Client: The target is a GCN5-related N-acetyltransferase from Staphylococcus, possibly just one domain of it, and the binder is a minibinder.

Target sequence: MENIEILIKKTPELTPEELVQIMIERVKVFVVEQNCPYQEIDEEDFNAEHVILKKDNQIAAYARLLKTEEDFRIGRVIVVKAYRKNKLGYQLMEIAIDALRKKDAEKSIKISAQEHLLKFYGSFGFKRISETYLEDNIPHVDMILEGK

Starting binder: QYEDEDEDEEDKEERKERLVESVNEDLDLLSELFYRFNGGLGLSDEEFAKLMKKFADALLEEIKKQ

The two are predicted to dock like this:
Amino acid sequence: MENIEILIKKTPELTPEELVQIMIERVKVFVVEQNCPYQEIDEEDFNAEHVILKKDNQIAAYARLLKTEEDFRIGRVIVVKAYRKNKLGYQLMEIAIDALRKKDAEKSIKISAQEHLLKFYGSFGFKRISETYLEDNIPHVDMILEGK
Amino acid sequence: QYEDEDEDEEDKEERKERLVESVNEDLDLLSELFYRFNGGLGLSDEEFAKLMKKFADALLEEIKKQ
């Protein structure tokens, strides 16, 4: 087992270098790799919490956690290309879900998932709650993990 | 669909220009995130500029590879 450092920080708790590196990785994946020219860094980042898995002092996986009045949201789920064969996506999601359950186990968790990841998110118990829709020309579905 | 293999040079340049414009919009909001929290972090103008340049350079390099 390789050593993975886990950081969970709200935006104001990030160092300047951490914030820049998170945003580099997000824009690299969601804008450049996906050829999707949209504004990736958004207003929700001001009040977000960030789950960061690091290996060798580099970001290996990342997710953004949001809290609304009614639910939690997980988004911006990344496994950095060099680490995609190490099952870090499953570890990342388990850590993210556990962190939210510790805040309020009865609150549901919602995601707006790219359609091709339906089975991946389903493996954690998320269930589809919408028809397929396009977001920036990429097919998405809404999914929910119900509270306990 | 992998469109990049069949693009002509003009289409490729338009695609890259849209990506650059998108990166610039993200840079603006990243700058606002830093500005909002900079007073608690103590960054000088030089440190701030260096970090914004790091973001821009990393993403322009990725766009060049496309």

Consultant: Everything said here about structure and binding is computed, not observed in an experiment.

Client: Take the I63M variant, near the end of the binder's helix 3. Does the binder become less sticky toward the target?

Consultant: Yes, it is predicted to be less sticky, so the baseline keeps I63. The isoleucine rests against the target's V32, and the methionine still does. The contacts therefore don't explain the drop.

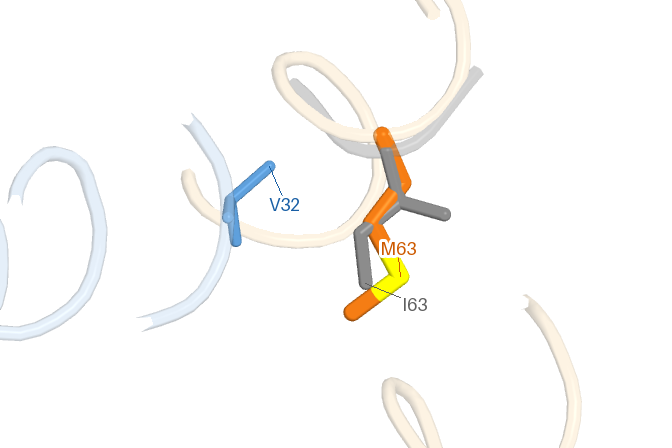
Close-up of I63M, with the old side chain in gray, the new one in orange and the target's V32 in blue. Only one of the repeated predictions is pictured each time, with dashes for its possible hydrogen bonds; the text follows the consensus of the predictions, so the two can differ.

Client: Is binding diminished in the S22A+F34L variant, with both swaps in helix 2?

Consultant: No, the prediction is that it is enhanced, and both swaps enter the baseline. S22 touches the target's P37 and hydrogen-bonds to the backbone of Y38; A22 loses that bond but touches both residues. L34 meets the same P16, L19 and V20 as F34 did. Perhaps leucine's smaller greasy side chain suits that patch at least as well, but the two swaps aren't tested apart.

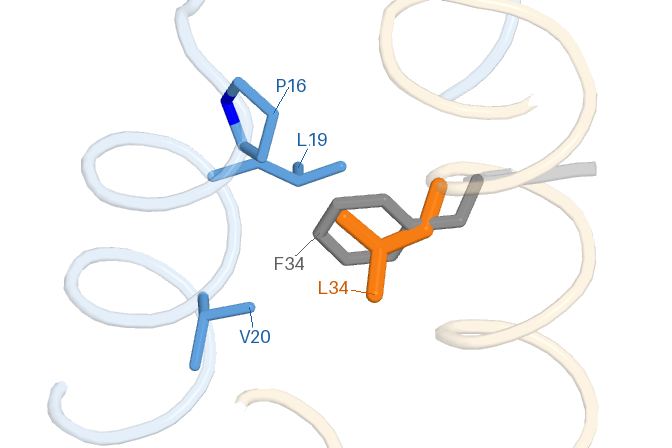
Close-up of F34L beside the target's P16, L19 and V20.

Client: Does L29R+L30I+L34Y, all in helix 2, make this a weaker binder?

Consultant: Yes, weaker by prediction, and the baseline is unchanged. R29 gains a salt bridge with the target's E43 and still touches I41 and F46, but loses D42. I30 keeps M23 and picks up I41, giving up L19 and V20. Y34 loses its steady contacts with P16, L19 and V20 altogether. Tyrosine's polar hydroxyl may suit that greasy patch poorly, though the three swaps can't be separated.

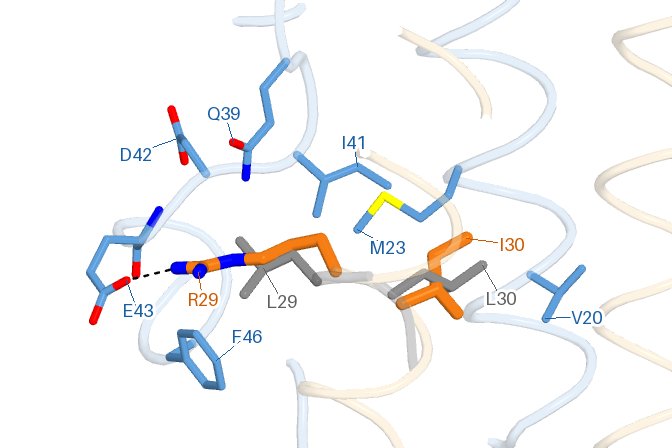
Close-up of L29R and L30I, with the target's V20, M23, Q39, I41, D42, E43 and F46.

Client: Were the binder to carry F37D+I63M, one swap in helix 2 and one in helix 3, how would it fare against the baseline?

Consultant: Likely much worse, on the predictions, so neither swap is kept. F37 sits against the target's T11, P12 and F46, and D37 has no steady contact with any of them. M63 still touches V32. I63M was already unfavorable alone, but by less, so F37D probably adds much of the damage: a short, charged side chain replaces a large greasy one.

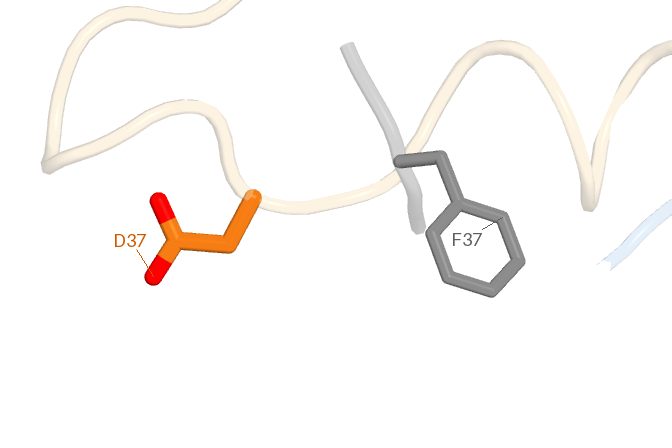
Close-up of F37D, with the old binder laid onto the new pose and no target residue close enough to be drawn.

Client: Can I order L29M, in helix 2, without worrying about losing binding?

Consultant: Yes, as far as the predictions go: binding should improve, and M29 joins the baseline. The leucine touches the target's I41, D42 and F46; the methionine keeps I41 and F46 but not D42. A contact is lost, so the list doesn't explain the gain. Methionine's longer, more flexible side chain may simply settle better here.

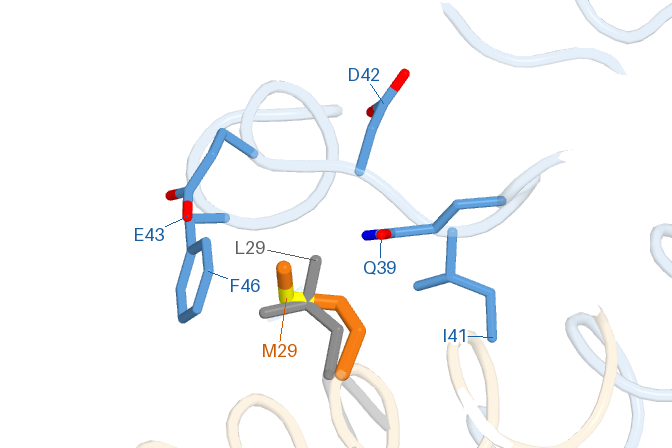
Close-up of L29M near the target's Q39, I41, D42, E43 and F46.

Client: Explain what D26N, also in helix 2, does to binding.

Consultant: It is predicted to leave binding about unchanged, so the baseline keeps D26. The aspartate's side chain hydrogen-bonds to the backbone of the target's E40 and I41. The asparagine does the same and adds the backbone of Y38, while its packing against E40 goes. A similar-sized polar side chain can apparently do this job without the negative charge.

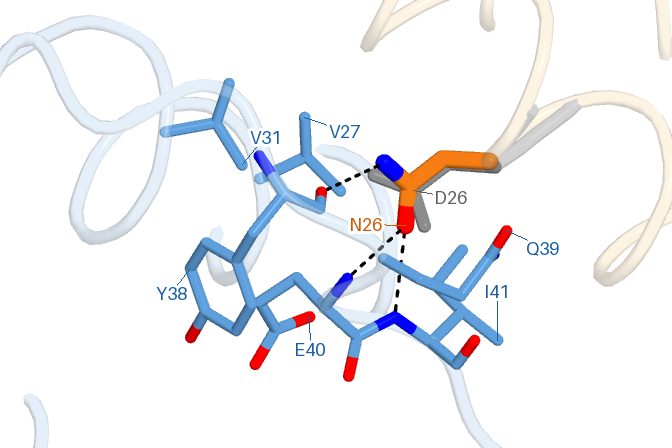
Close-up of D26N, with the target's V27, V31, Y38, Q39, E40 and I41.

Client: With L30V in helix 2 plus L51F and L59F in helix 3, does the binder become less sticky?

Consultant: Yes, much less sticky in the predictions, and the baseline stands. V30 keeps the target's M23 but loses L19 and V20, as might be expected of a smaller side chain. F51 holds P16, E17 and V20 just as L51 did, and F59 keeps I24, V27 and K28 while adding V32. Nearby, E62 no longer packs against K28. Nothing here shows which swap does the harm.

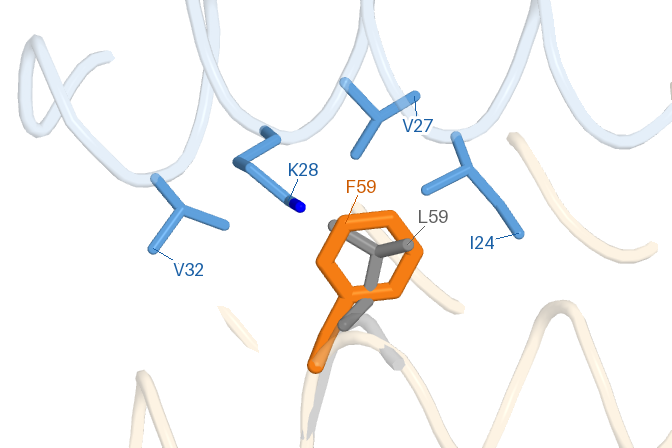
Close-up of L59F, with the target's I24, V27, K28 and V32.

Client: Is binding diminished in the D26T+L33I+L59S variant, which has two swaps in helix 2 and one in helix 3?

Consultant: Yes, it is predicted to be diminished, and none of the three is carried forward. T26 keeps a hydrogen bond to the backbone of the target's E40 but loses the one to I41, along with contacts to V27 and Q39. I33 trades D45 for L19 and keeps F46. S59 is left with only marginal contact to V27 and V32, where L59 lay against I24, V27 and K28. Serine is probably too small and polar there, but its share of the loss is unknown.

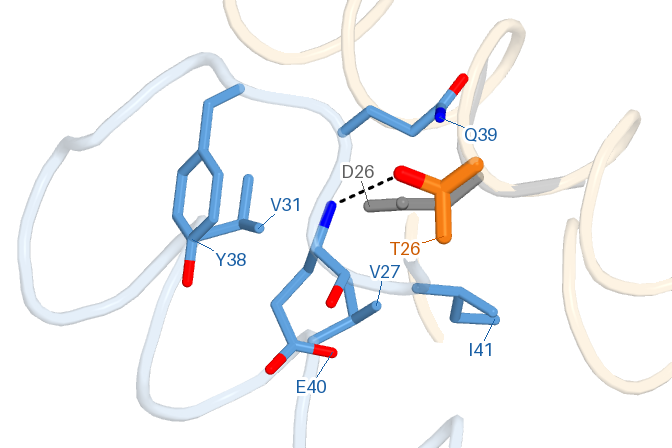
Close-up of D26T, with the target's V27, V31, Y38, Q39, E40 and I41.

Client: Does F55I, in helix 3, make this a weaker binder?

Consultant: Yes, a weaker one by prediction, so F55 stays in the baseline. The phenylalanine reaches the target's M23, I24, V27 and I41; the isoleucine keeps only I24. The likely reason is size, as isoleucine is too small to fill the space the aromatic ring occupied.

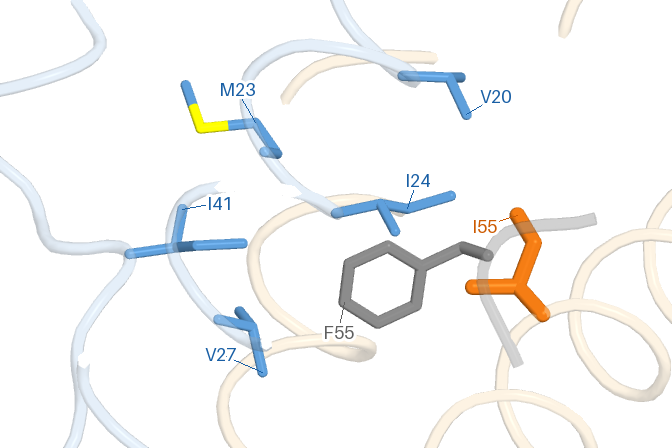
Close-up of F55I among the target's V20, M23, I24, V27 and I41.

Client: How would R36N+F55I+A58Y fare against the baseline, with R36 in helix 2 and the other two in helix 3?

Consultant: Likely worse, according to the predictions, and the baseline doesn't change. N36 still touches the target's F46. Y58 keeps I24 and gains a hydrogen bond to K28. I55 again holds only I24. Since F55I is unfavorable alone, the lost aromatic ring probably contributes here too, and the new tyrosine doesn't make up for it.

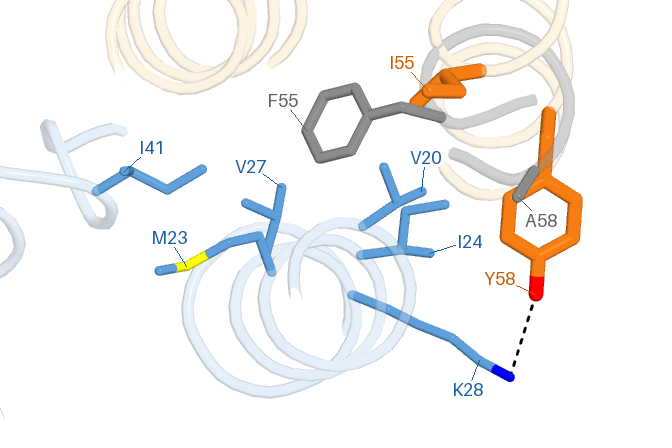
Close-up of F55I and A58Y, with the target's V20, M23, I24, V27, K28 and I41.

Client: Can I order R18K+N38T+I63W, two swaps in helix 2 and one in helix 3, without worrying about losing binding?

Consultant: No, the predictions point to a large drop, and the baseline stays put. K18 still touches the target's P37, and T38 still touches P16. W63, however, has only a marginal hold on V32. Tryptophan may be too bulky for that spot, though this variant doesn't isolate it.

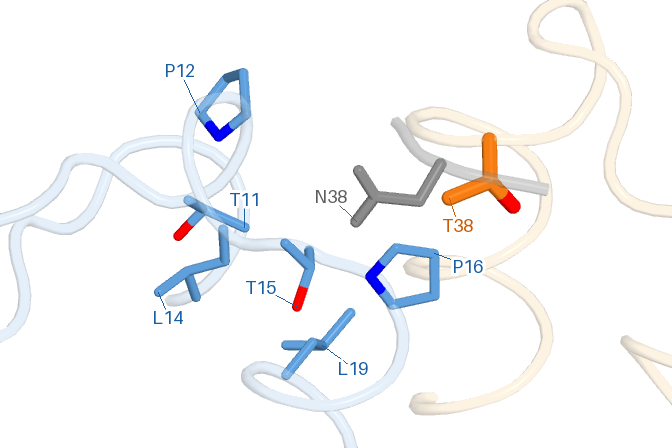
Close-up of N38T near the target's T11, P12, L14, T15, P16 and L19.

Client: Explain what R15H+L33P, both in helix 2, does to binding.

Consultant: It is predicted to impair binding, so R15 and L33 remain. H15 stays against the target's N35, gains a hydrogen bond to it and also touches P37. P33 keeps F46 and swaps D45 for L19, while the neighboring R36 loses F46. Proline tends to disrupt a helix, which is a plausible cause, but the two swaps come as a pair.

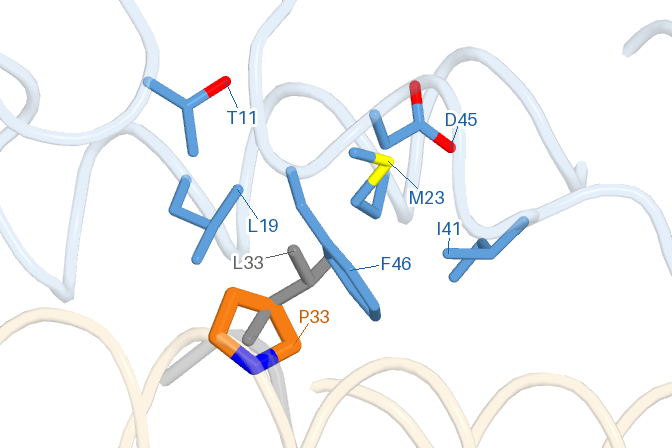
Close-up of L33P, with the target's T11, L19, M23, I41, D45 and F46.

Client: With E25S+F37H in helix 2 and F55L in helix 3, does the binder become less sticky?

Consultant: Yes, far less sticky by prediction, and all three swaps are dropped. S25 gains a hydrogen bond to the target's Q39. H37 keeps T11, P12 and F46 and hydrogen-bonds to the backbone of F46. L55 retains M23 and I24 but loses V27 and I41. The smaller, non-aromatic leucine may be part of the trouble, but the swaps can't be told apart.

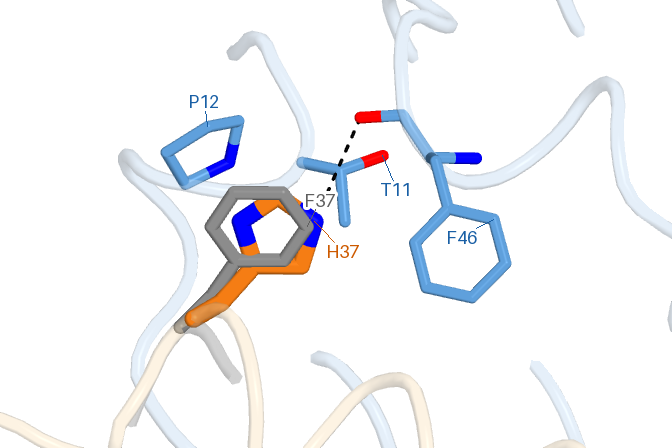
Close-up of F37H beside the target's T11, P12 and F46.

Client: Is binding diminished in the I63Y variant?

Consultant: Yes, strongly diminished in the predictions, so I63 stays. Y63 has only a slight touch on the target's V32, and the binder's L19 loses V31. With this swap tested alone, the tyrosine's bulk is a reasonable suspect.

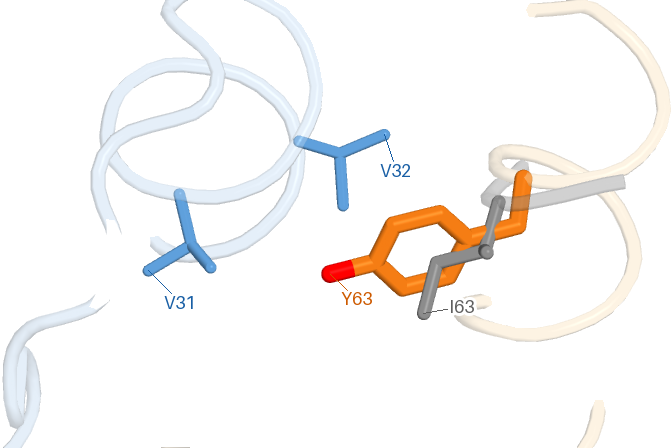
Close-up of I63Y, with the target's V31 and V32.

Client: Does D26N+E32R+L41F, all in helix 2, make this a weaker binder?

Consultant: No, a stronger one by prediction, and all three swaps join the baseline. N26 hydrogen-bonds to the backbone of the target's Y38, E40 and I41, and to Q39. R32 forms a salt bridge with E43 and touches F46, where E32 had little contact. F41 reaches P16 and L19, while L41 had no steady contact. D26N made little difference alone, so the gain probably needs one or both of the others; a positive charge facing the acidic E43 makes sense.

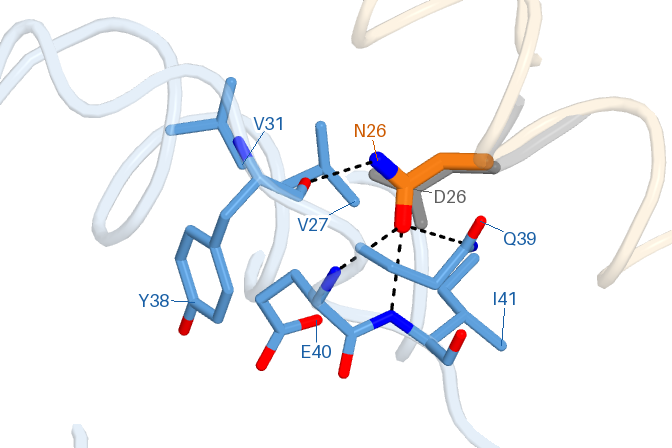
Close-up of D26N in the three-swap variant, with the target's V27, V31, Y38, Q39, E40 and I41.

Client: How would L19F+L51Q+F55Y fare against the baseline, with L19 in helix 2 and the others in helix 3?

Consultant: Likely far worse, on the predictions, and the baseline holds. F19 keeps the target's V31, N35 and P37 and adds V32. Q51 keeps V20 but loses P16 and E17, and Y55 keeps only I24 of F55's four contacts. Added polarity at two greasy positions may be the problem, though no single swap can be blamed.

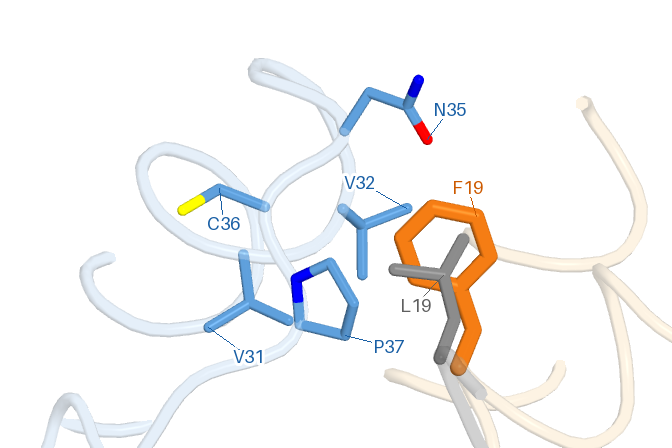
Close-up of L19F, with the target's V31, V32, N35, C36 and P37.

Client: Can I order L30F+R32V, both in helix 2, without worrying about losing binding?

Consultant: Yes, binding is predicted to hold about steady, but with no gain the baseline keeps L30 and R32. F30 retains the target's V20 and M23 and adds L19. V32 still touches F46 but gives up the salt bridge with E43. The larger greasy side chain may offset the lost charge pair, though the contacts can't confirm that.

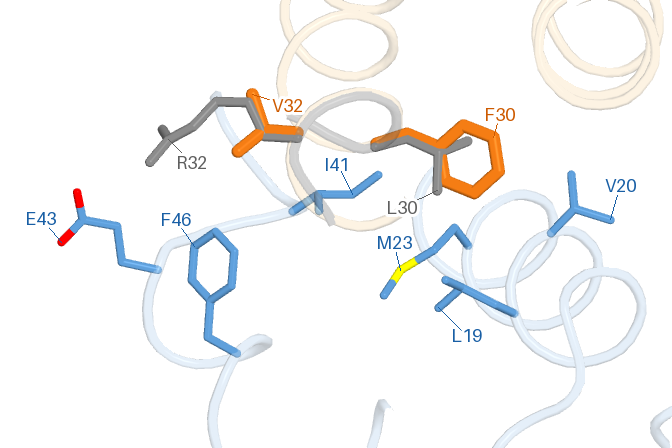
Close-up of L30F and R32V, with the target's L19, V20, M23, I41, E43 and F46.

Client: Explain what M29I+F55L, one swap in helix 2 and one in helix 3, does to binding.

Consultant: It is predicted to impair binding badly, so M29 and F55 stay. I29 keeps the target's I41 and gains Q39 but loses D42, E43 and F46. L55 keeps M23 and I24 but loses V27 and I41. Both replacements are shorter than what they replace, which may explain the lost reach, but their shares are unknown.

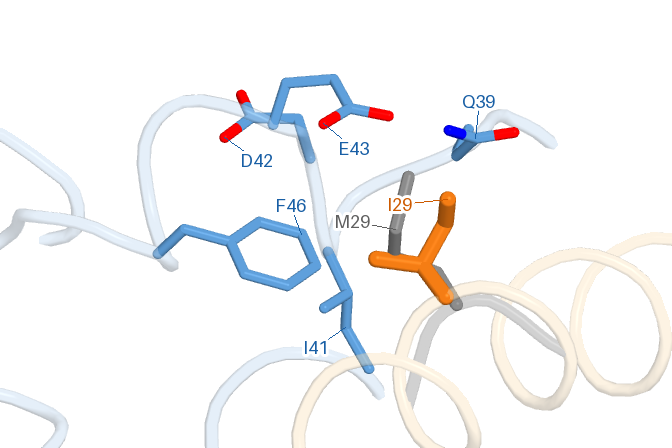
Close-up of M29I near the target's Q39, I41, D42, E43 and F46.

Client: Which design comes out best overall?

Consultant: The baseline carrying S22A, D26N, L29M, E32R, F34L and L41F, which is predicted to bind far better than the starting binder.

Best design: QYEDEDEDEEDKEERKERLVEAVNENLDMLSRLLYRFNGGFGLSDEEFAKLMKKFADALLEEIKKQ

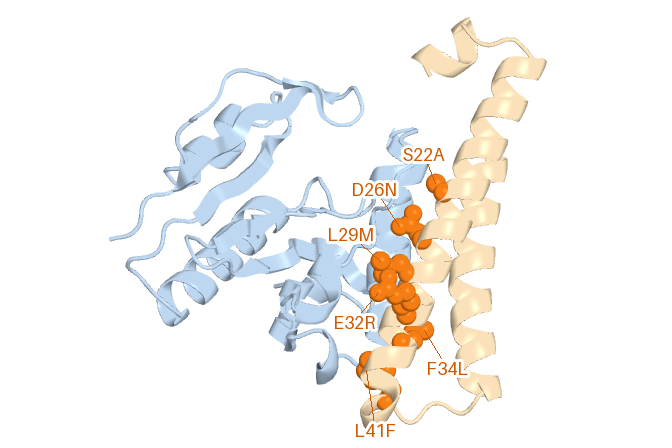
The whole complex, with the target in pale blue, the binder in pale orange and the side chains that differ from the start as orange spheres.

Client: So what does this target want from a binder?

Consultant: The predictions favor two helices presenting mostly greasy side chains, with polar groups at a few chosen points. In helix 3, position 55 wants phenylalanine, against the target's M23, I24, V27 and I41. Isoleucine is unfavorable there alone, and leucine and tyrosine appear only in losing combinations. Position 63 wants isoleucine against V32: methionine and tyrosine each lose alone, and tryptophan loses in company. Leucines at 51 and 59 are the safe choice, though their replacements were never tested singly.

In helix 2, F37 suits the target's T11, P12 and F46, and aspartate or histidine there comes only with large predicted losses in combinations. Position 29 favors methionine over leucine. L34 and F41 serve the greasy patch around P16 and L19, but each arrived alongside other swaps. Position 30 takes leucine, and perhaps phenylalanine.

For polar contacts, position 26 wants a side chain that can hydrogen-bond to the backbone of the target's E40 and I41, and aspartate and asparagine look interchangeable when swapped alone. Arginine at 32 fits beside the acidic E43, yet valine paired with L30F does about as well, so that salt bridge may not be essential.

What to avoid, on these predictions, is shrinking F55, putting bulky aromatics at 63, and, with less certainty, placing polar or charged side chains in the greasy patches or proline within helix 2.